The starting design is a nanobody modelled against a helical face of the LXG domain of a WXG superfamily protein from Butyrivibrio.

Target sequence: MISNELKGELQNEIKILYQNYEQEAIKAYMPLIKALTNAVLPYTATGGKEIQNIIQGIQNGVEAYKHTDIIGMADALATALININERQWKV

Starting design: QVQLVESGGGSVQAGGSLRLSCAASGNIDSIWAMGWFRQGPGKEREGVASIIIALDIAYYTDSVKGRFTISQDNAKNTIYLQMNSLKPEDTAMYFCAGIDKSRPGLLLEESVSYWGRGTQVTVSS

Predicted complex (target, then binder):
């Protein structure tokens, strides 16, 4: 389950990345990617479209980070967050 | 392409330990995750453990949590499965698996892009 705290952190990081606050945003990115990955992993065995899209976002974000592609980093998190918000999370 | 070579299988008594290794070669930059699947006698192949290479994050099936540990050595392009407190139900052919970056899931056989030949683990009571 994705907590409201994690959703808020994703929203804030996306905003900072699009606003080009580069150094602070880059420092926070990989820890946030790892937190998102750990939160999503329990659901990968059940699959589902939204989970697969979140994993794709994580993968794209890691690649964008390697190339310092700030817009790509922000786009990857935005895609993940959209799918987080659309999924019917089973409690 | 990618070649996966397992080693470290064998026979042990219940309660014993084994360490499996899987060395990857070829176009390894395409690999997002590596892991272990197993197939017991008369059973379907099931995911055991996987590790996301770039993030160093491990994931385990419930039946092995606390007993098995997956790890990696990036300098050697190798993953390991440390298997402790082995039980007879752990008896299986263990397969190394590689998951390409474009694949959707972990511990799902349908997501696996590359398979090793397998190494036998036999746990006697």
């Amino acid at each position: 389950m994705i907590s409201n705290e994690l959703k808020g952190e994703l929203q804030n990081e996306i905003k900072i990345l699009y606003q080009n606050y580069e150094q602070e945003a880059i420092k926070a990115y990989m820890p946030l990617i790892k937190a998102l990955t750990n939160a999503v992993l329990p659901y990968t065995a059940t699959g589902g479209k939204e989970i697969q899209n979140i994993i794709q976002g994580i993968q794209n974000g890691v690649e964008a980070y390697k190339h310092t592609d700030i817009i790509g980093m922000a786009d990857a998190l935005a895609t993940a967050l959209i799918n987080i918000n659309e999924r019917q999370w089973k409690v | 392409q990618v070649q996966l070579v397992e080693s470290g299988g064998g026979s042990v008594q219940a309660g014993g330990s084994l360490r499996l290794s899987c060395a990857a070669s070829g176009n390894i930059d395409s690999i997002w995750a590596m892991g272990w699947f197993r197939q017991g006698p008369g059973k379907e192949r099931e995911g055991v453990a996987s590790i996301i290479i770039a993030l160093d994050i491990a994931y385990y099936t419930d039946s092995v949590k606390g007993r098995f540990t997956i790890s990696q050595d990036n300098a050697k392009n190798t993953i390991y499965l440390q298997m402790n407190s082995l039980k007879p139900e752990d008896t299986a052919m263990y397969f190394c698996a590689g998951i390409d970056k474009s694949r959707p899931g972990l511990l799902l056989e349908e997501s696996v892009s590359y398979w090793g030949r397998g190494t036998q683990v036999t746990v006697s009571s």

All structures and binding effects here are computed estimates that experiments would have to confirm. Residues are numbered sequentially along each chain, without an antibody numbering scheme.

In the binder's CDR1, W32 rests against target I58 and Q59. In CDR2, L55, I57 and Y59 line the target helix from I33 to P42. In CDR3, K101 pairs with target E63, while P104, L106 and L108 meet target Q52, L41 and A45, respectively. Each variant makes one swap in the incumbent, the best binder design so far, and is compared with it.

Problem: P104 in CDR3 lies against target Q52. Is the target predicted to be bound less tightly after P104->T?

Solution: No, more tightly, and this variant becomes the incumbent. T104 keeps the contact with target Q52 and adds target I55. Its short, branched side chain probably fits against that nonpolar surface better than the proline ring.

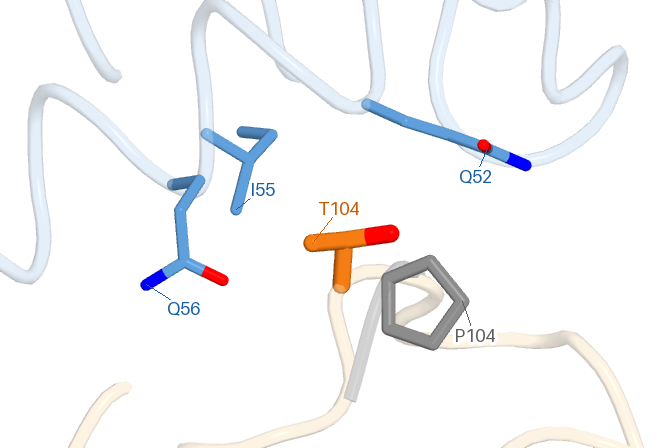
P104->T is shown with the old side chain in gray, the new one in orange, and target Q52, I55 and Q56 in blue. Dashes in these pictures mark polar contacts in a single prediction; some don't hold up in repeat predictions, and the text doesn't count them.

Problem: In the incumbent, W32 of CDR1 covers target I58, Q59 and V62. Estimate whether W32->K improves, impairs, or maintains binding.

Solution: It likely impairs binding severely, so W32 stays. The variant cannot be placed reliably on the target, leaving its contacts unknown. A slender, charged lysine is presumably a poor substitute for a broad ring over this largely hydrophobic patch.

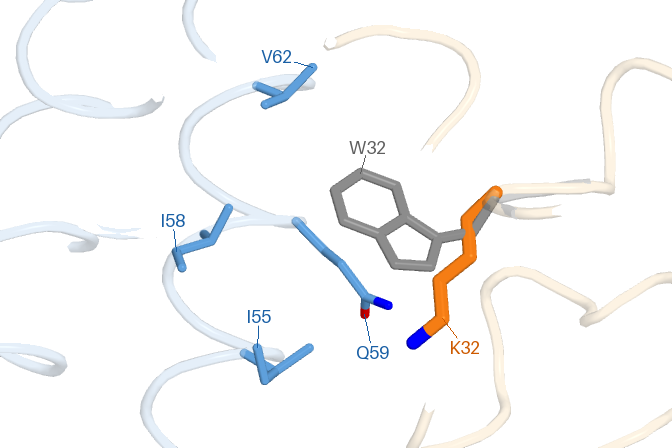
W32->K is laid onto the earlier design's pose beside target I55, I58, Q59 and V62.

Problem: Y59 in CDR2 sits against target L41 and P42. Which direction does the predicted affinity move with Y59->A?

Solution: Downward, and the incumbent stands. Alanine only grazes target L41 and no longer reaches P42, which suggests that a methyl group cannot replace the surface the ring supplies.

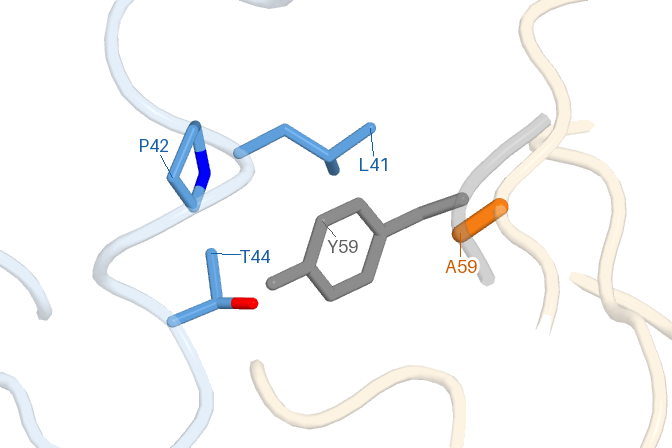
Y59->A appears beside target L41, P42 and T44.

Problem: L55 in CDR2 nestles among target I33, K34, T37 and V62. Is the target expected to be bound less tightly after L55->Y?

Solution: Yes, far less tightly, so leucine remains. No dependable bound arrangement emerges. The pocket plausibly suits a medium aliphatic side chain and struggles to accept a larger, rigid ring.

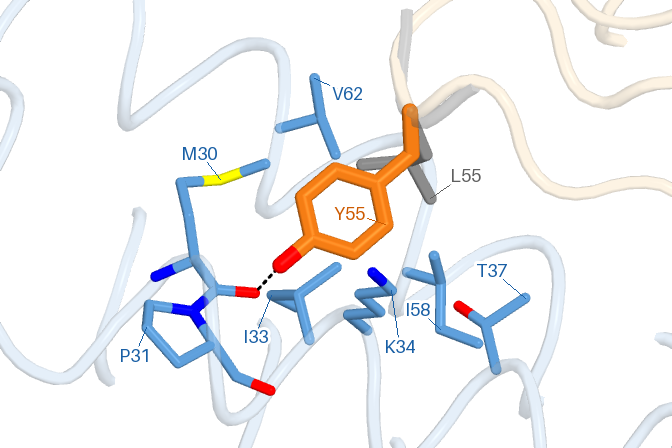
L55->Y is drawn among target residues including I33, K34, T37 and V62.

Problem: I57 in CDR2 touches target K34, T37 and N38. Estimate whether I57->F improves, impairs, or maintains binding.

Solution: It likely impairs binding greatly, and I57 is retained. The modelled complex is too uncertain to assign contacts. Both side chains are hydrophobic, so the probable difficulty is fitting the ring's size and shape against the helix.

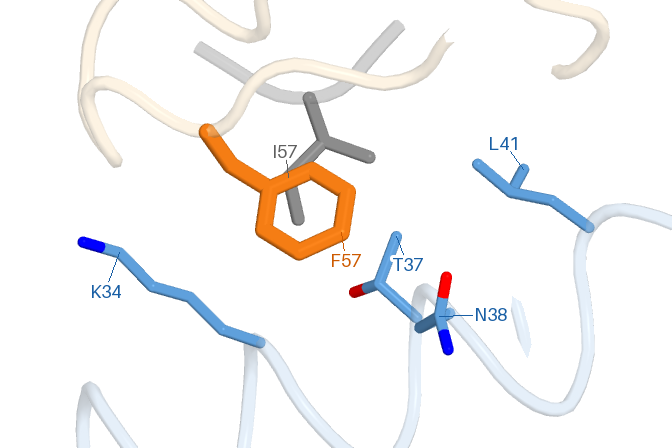
I57->F is shown with target K34, T37, N38 and L41.

Problem: K101 in CDR3 makes a backbone hydrogen bond to target Q59 and a salt bridge with target E63, but lies near the like charge of target K66. Which direction does the computed affinity move with K101->R?

Solution: Upward, and R101 joins T104 in the incumbent. The hydrogen bond and salt bridge persist, while the close approach to target K66 disappears. Arginine seems to preserve the attraction with less repulsion.

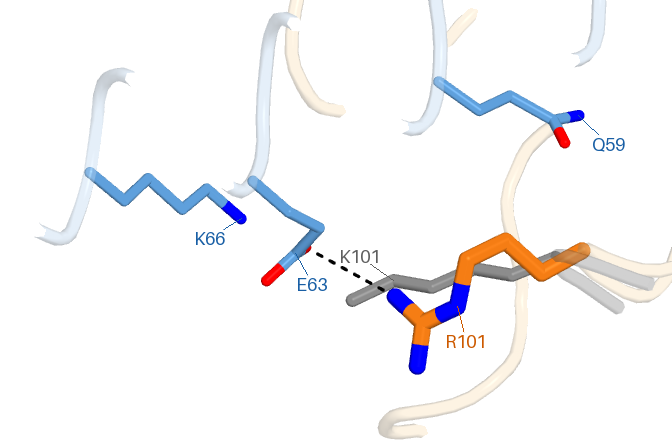
K101->R appears with target Q59, E63 and K66.

Problem: Binder I57 still rests on target K34, T37 and N38. Is the target predicted to be held less tightly after I57->V?

Solution: Yes, less tightly, so the swap is dropped. Valine touches only target K34, and a new backbone hydrogen bond from binder L55 to that residue does not compensate. Isoleucine's extra carbon apparently provides the reach this site needs without phenylalanine's bulk.

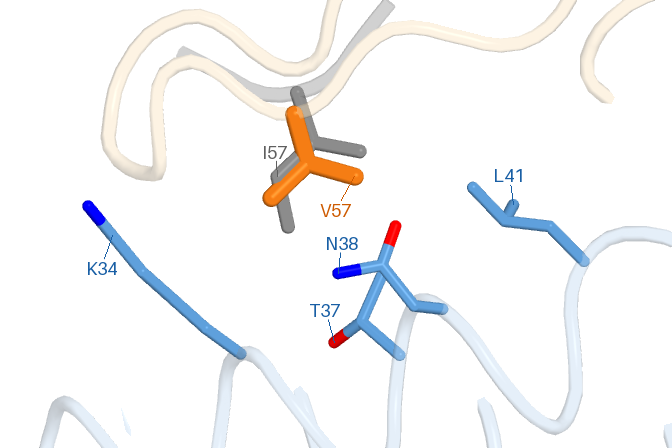
I57->V is drawn beside target K34, T37, N38 and L41.

Problem: L108 in CDR3 contacts target A45. Estimate whether L108->F improves, impairs, or maintains binding.

Solution: It likely impairs binding, and the incumbent is unchanged. Phenylalanine touches target T44 as well as A45, so the contacts alone do not explain the decline. The ring may be awkward to accommodate here.

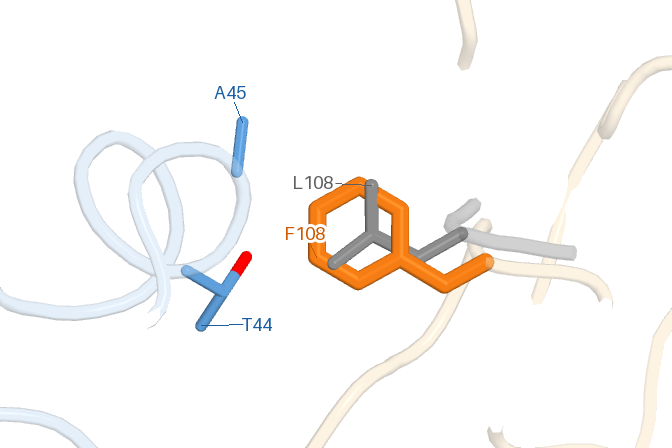
L108->F is shown next to target T44 and A45.

Problem: The ring of binder Y59 spans target L41 and P42. Which direction does the modelled affinity move with Y59->I?

Solution: Sharply downward, so tyrosine stays. Isoleucine keeps target L41 but loses P42, and binder L55 loses its contact with target V62. A branched side chain in place of the flat ring may shift CDR2, which could explain why it costs more than alanine.

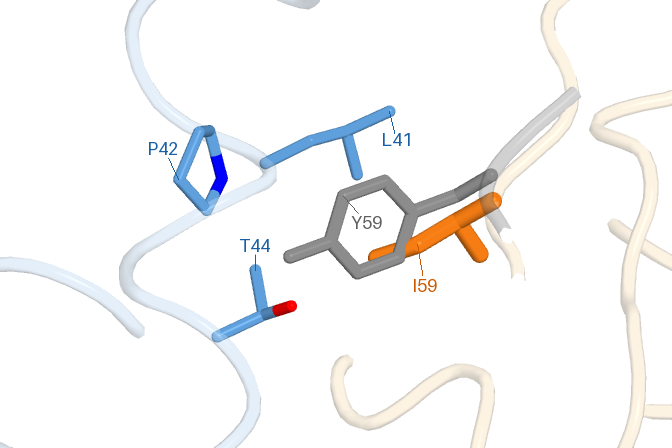
Y59->I appears with target L41, P42 and T44.

Problem: S102 in CDR3 has no lasting contact with the target. Is the target expected to be bound less tightly after S102->G?

Solution: No, more tightly, and the incumbent now carries R101, G102 and T104. G102 makes a backbone hydrogen bond to target Q59, while binder R101 gives up its own. Since one bond replaces another, the gain may come from glycine letting the loop adopt a more comfortable shape.

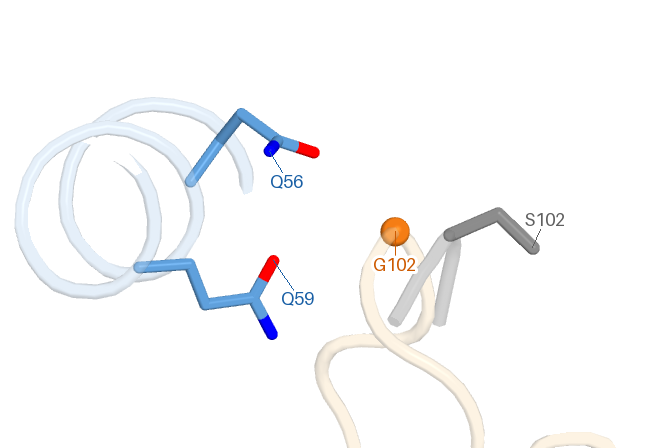
S102->G is drawn near target Q56 and Q59.

Problem: R101 in CDR3 leans on target E63 and forms a salt bridge with it. Estimate whether R101->P improves, impairs, or maintains binding.

Solution: It likely impairs binding heavily, and arginine is kept. The variant has no trustworthy placement on the target. Proline cannot form the salt bridge and also restricts the backbone, and either effect could contribute.

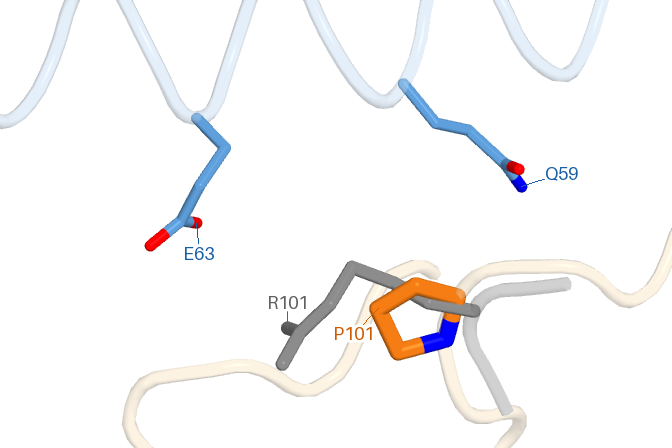
R101->P is shown beside target Q59 and E63.

Problem: T104 in CDR3 fits against target Q52 and I55. Which direction does the predicted affinity move with T104->R?

Solution: Steeply downward, so T104 remains. Arginine retains target Q52 but loses I55, the contact that arrives with threonine. A long, charged side chain seems poorly matched to this partly nonpolar spot.

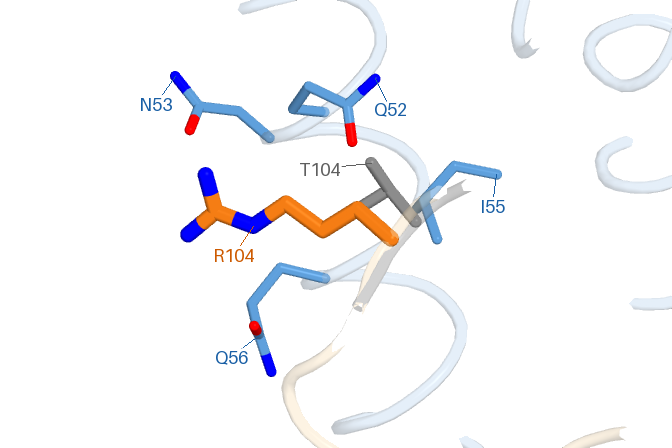
T104->R appears with target Q52, N53, I55 and Q56.

Problem: Binder L55 occupies the pocket formed by target I33, K34, T37 and V62. Is the target predicted to be bound less tightly after L55->F?

Solution: Yes, much less tightly, and the incumbent holds. F55 keeps those neighbours and adds target M30. Binder Y59 now touches target T44, and binder T104 makes a backbone hydrogen bond to it. However, binder W32 trades target I58 and V62 for target I55. The ring appears to push the interface into a poorer fit despite the added contacts, consistent with the tyrosine result.

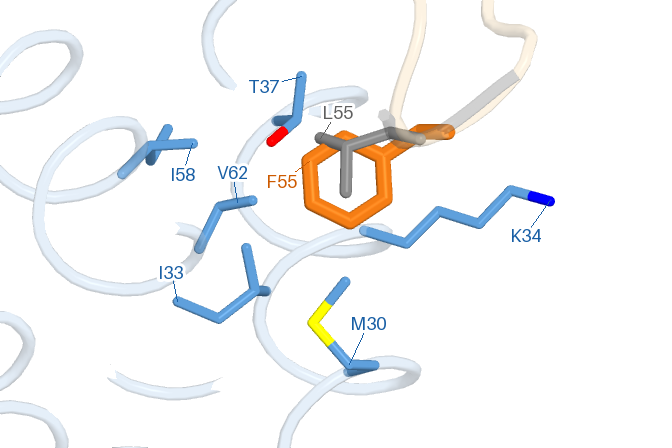
L55->F is drawn among target M30, I33, K34, T37, I58 and V62.

Problem: G102 in CDR3 has a backbone hydrogen bond to target Q59. Estimate whether G102->D improves, impairs, or maintains binding.

Solution: It likely impairs binding, so glycine stays. The hydrogen bond survives, but binder R101 no longer presses against target E63, although their salt bridge remains. With serine and aspartate both trailing glycine, a side chain here may hinder how the loop settles.

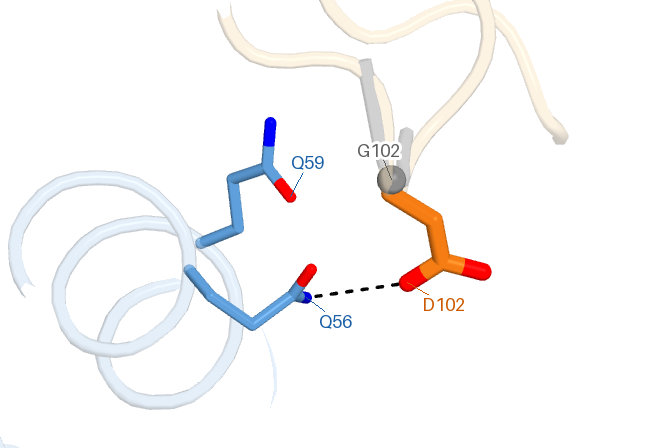
G102->D is shown near target Q56 and Q59.

Problem: Binder L108 lies against target A45. Which direction does the computed affinity move with L108->I?

Solution: Nowhere; it stays about level, and the incumbent keeps leucine. Isoleucine also touches target A45, and binder I52 gains a contact with target L41 without evident benefit. The two similarly sized side chains seem interchangeable here.

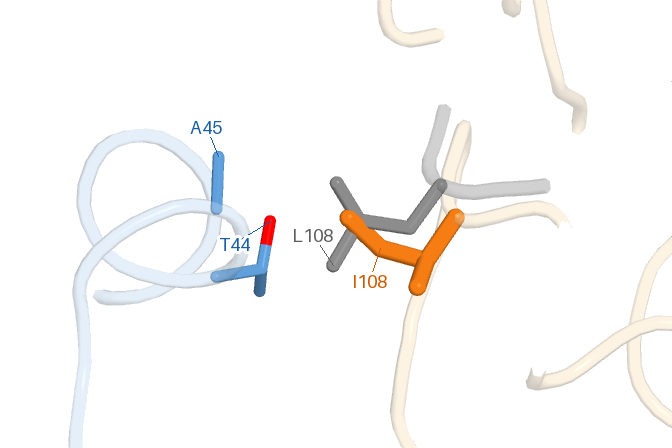
L108->I appears beside target T44 and A45.

Problem: Y59 in CDR2 covers target L41 and P42. Is the target expected to be held less tightly after Y59->F?

Solution: No, about equally tightly, and Y59 remains. Phenylalanine preserves both contacts, suggesting that the aromatic ring does the work and the hydroxyl adds little.

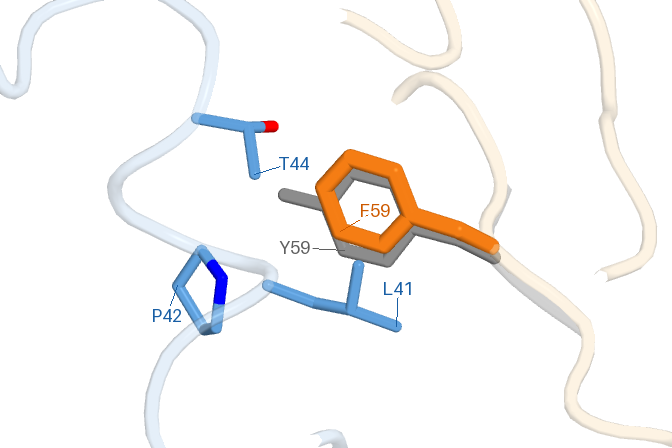
Y59->F is drawn with target L41, P42 and T44.

Problem: Binder Y59 again starts in contact with target L41 and P42. Estimate whether Y59->P improves, impairs, or maintains binding.

Solution: It likely impairs binding badly, and the swap is discarded. Proline merely brushes target L41 and misses P42. Besides removing the aromatic surface, it may distort the local backbone, which would fit a greater loss than with alanine.

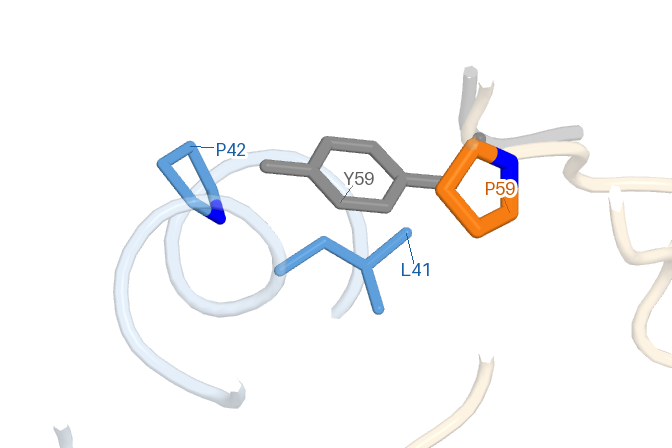
Y59->P is shown next to target L41 and P42.

Problem: Target A45 is the only partner of binder L108. Which direction does the predicted affinity move with L108->G?

Solution: It essentially stays put, as does the incumbent. Glycine makes no consistent contact with the target, so leucine's contact probably contributes little. The earlier phenylalanine penalty therefore looks like a cost of excess bulk.

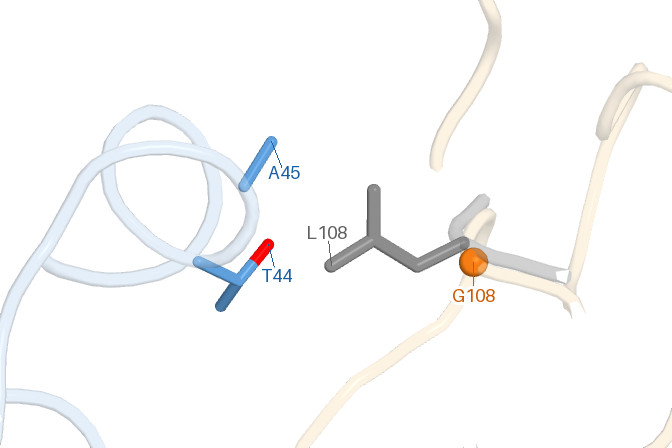
L108->G appears with target T44 and A45.

The best design overall carries K101->R/S102->G/P104->T, all in CDR3. It is predicted to bind far better than the starting design, and its interface is modelled with confidence.

Final design: QVQLVESGGGSVQAGGSLRLSCAASGNIDSIWAMGWFRQGPGKEREGVASIIIALDIAYYTDSVKGRFTISQDNAKNTIYLQMNSLKPEDTAMYFCAGIDRGRTGLLLEESVSYWGRGTQVTVSS

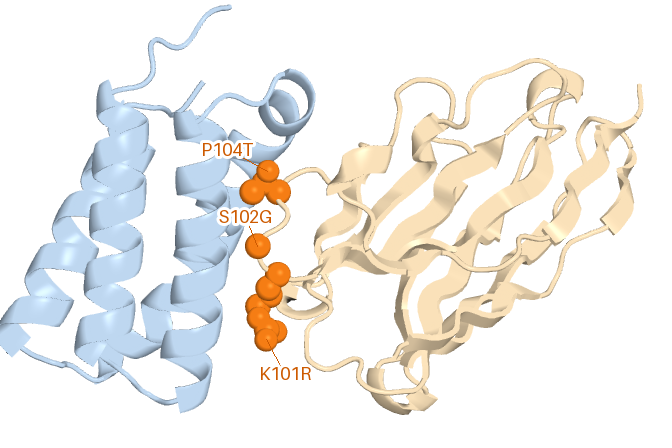
The whole final complex shows the target in pale blue and the binder in pale orange, with side chains that differ from the start as orange spheres.

Against this target, the predictions favor closely fitted hydrophobic side chains in CDR1 and CDR2. These are tryptophan at binder position 32 over target I58, Q59 and V62, leucine at 55 in its pocket, isoleucine at 57 along target K34, T37 and N38, and tyrosine or phenylalanine at 59 across target L41 and P42.

In CDR3, they favor arginine at 101 to pair with target E63, glycine at 102, and compact threonine at 104 against target Q52 and I55. Binder G102 and R103 both make backbone hydrogen bonds to target Q59, and binder L106 touches target L41, though positions 103 and 106 are untested. Position 108 accepts leucine, isoleucine or glycine.

In the binder, the predictions argue against aromatic rings at 55, 57 and 108, shortening 57, and losing the aromatic ring at 59. They also disfavor lysine at 32, proline at 101, aspartate at 102 and arginine at 104. A side chain that fits its site appears to matter more than one that adds contacts.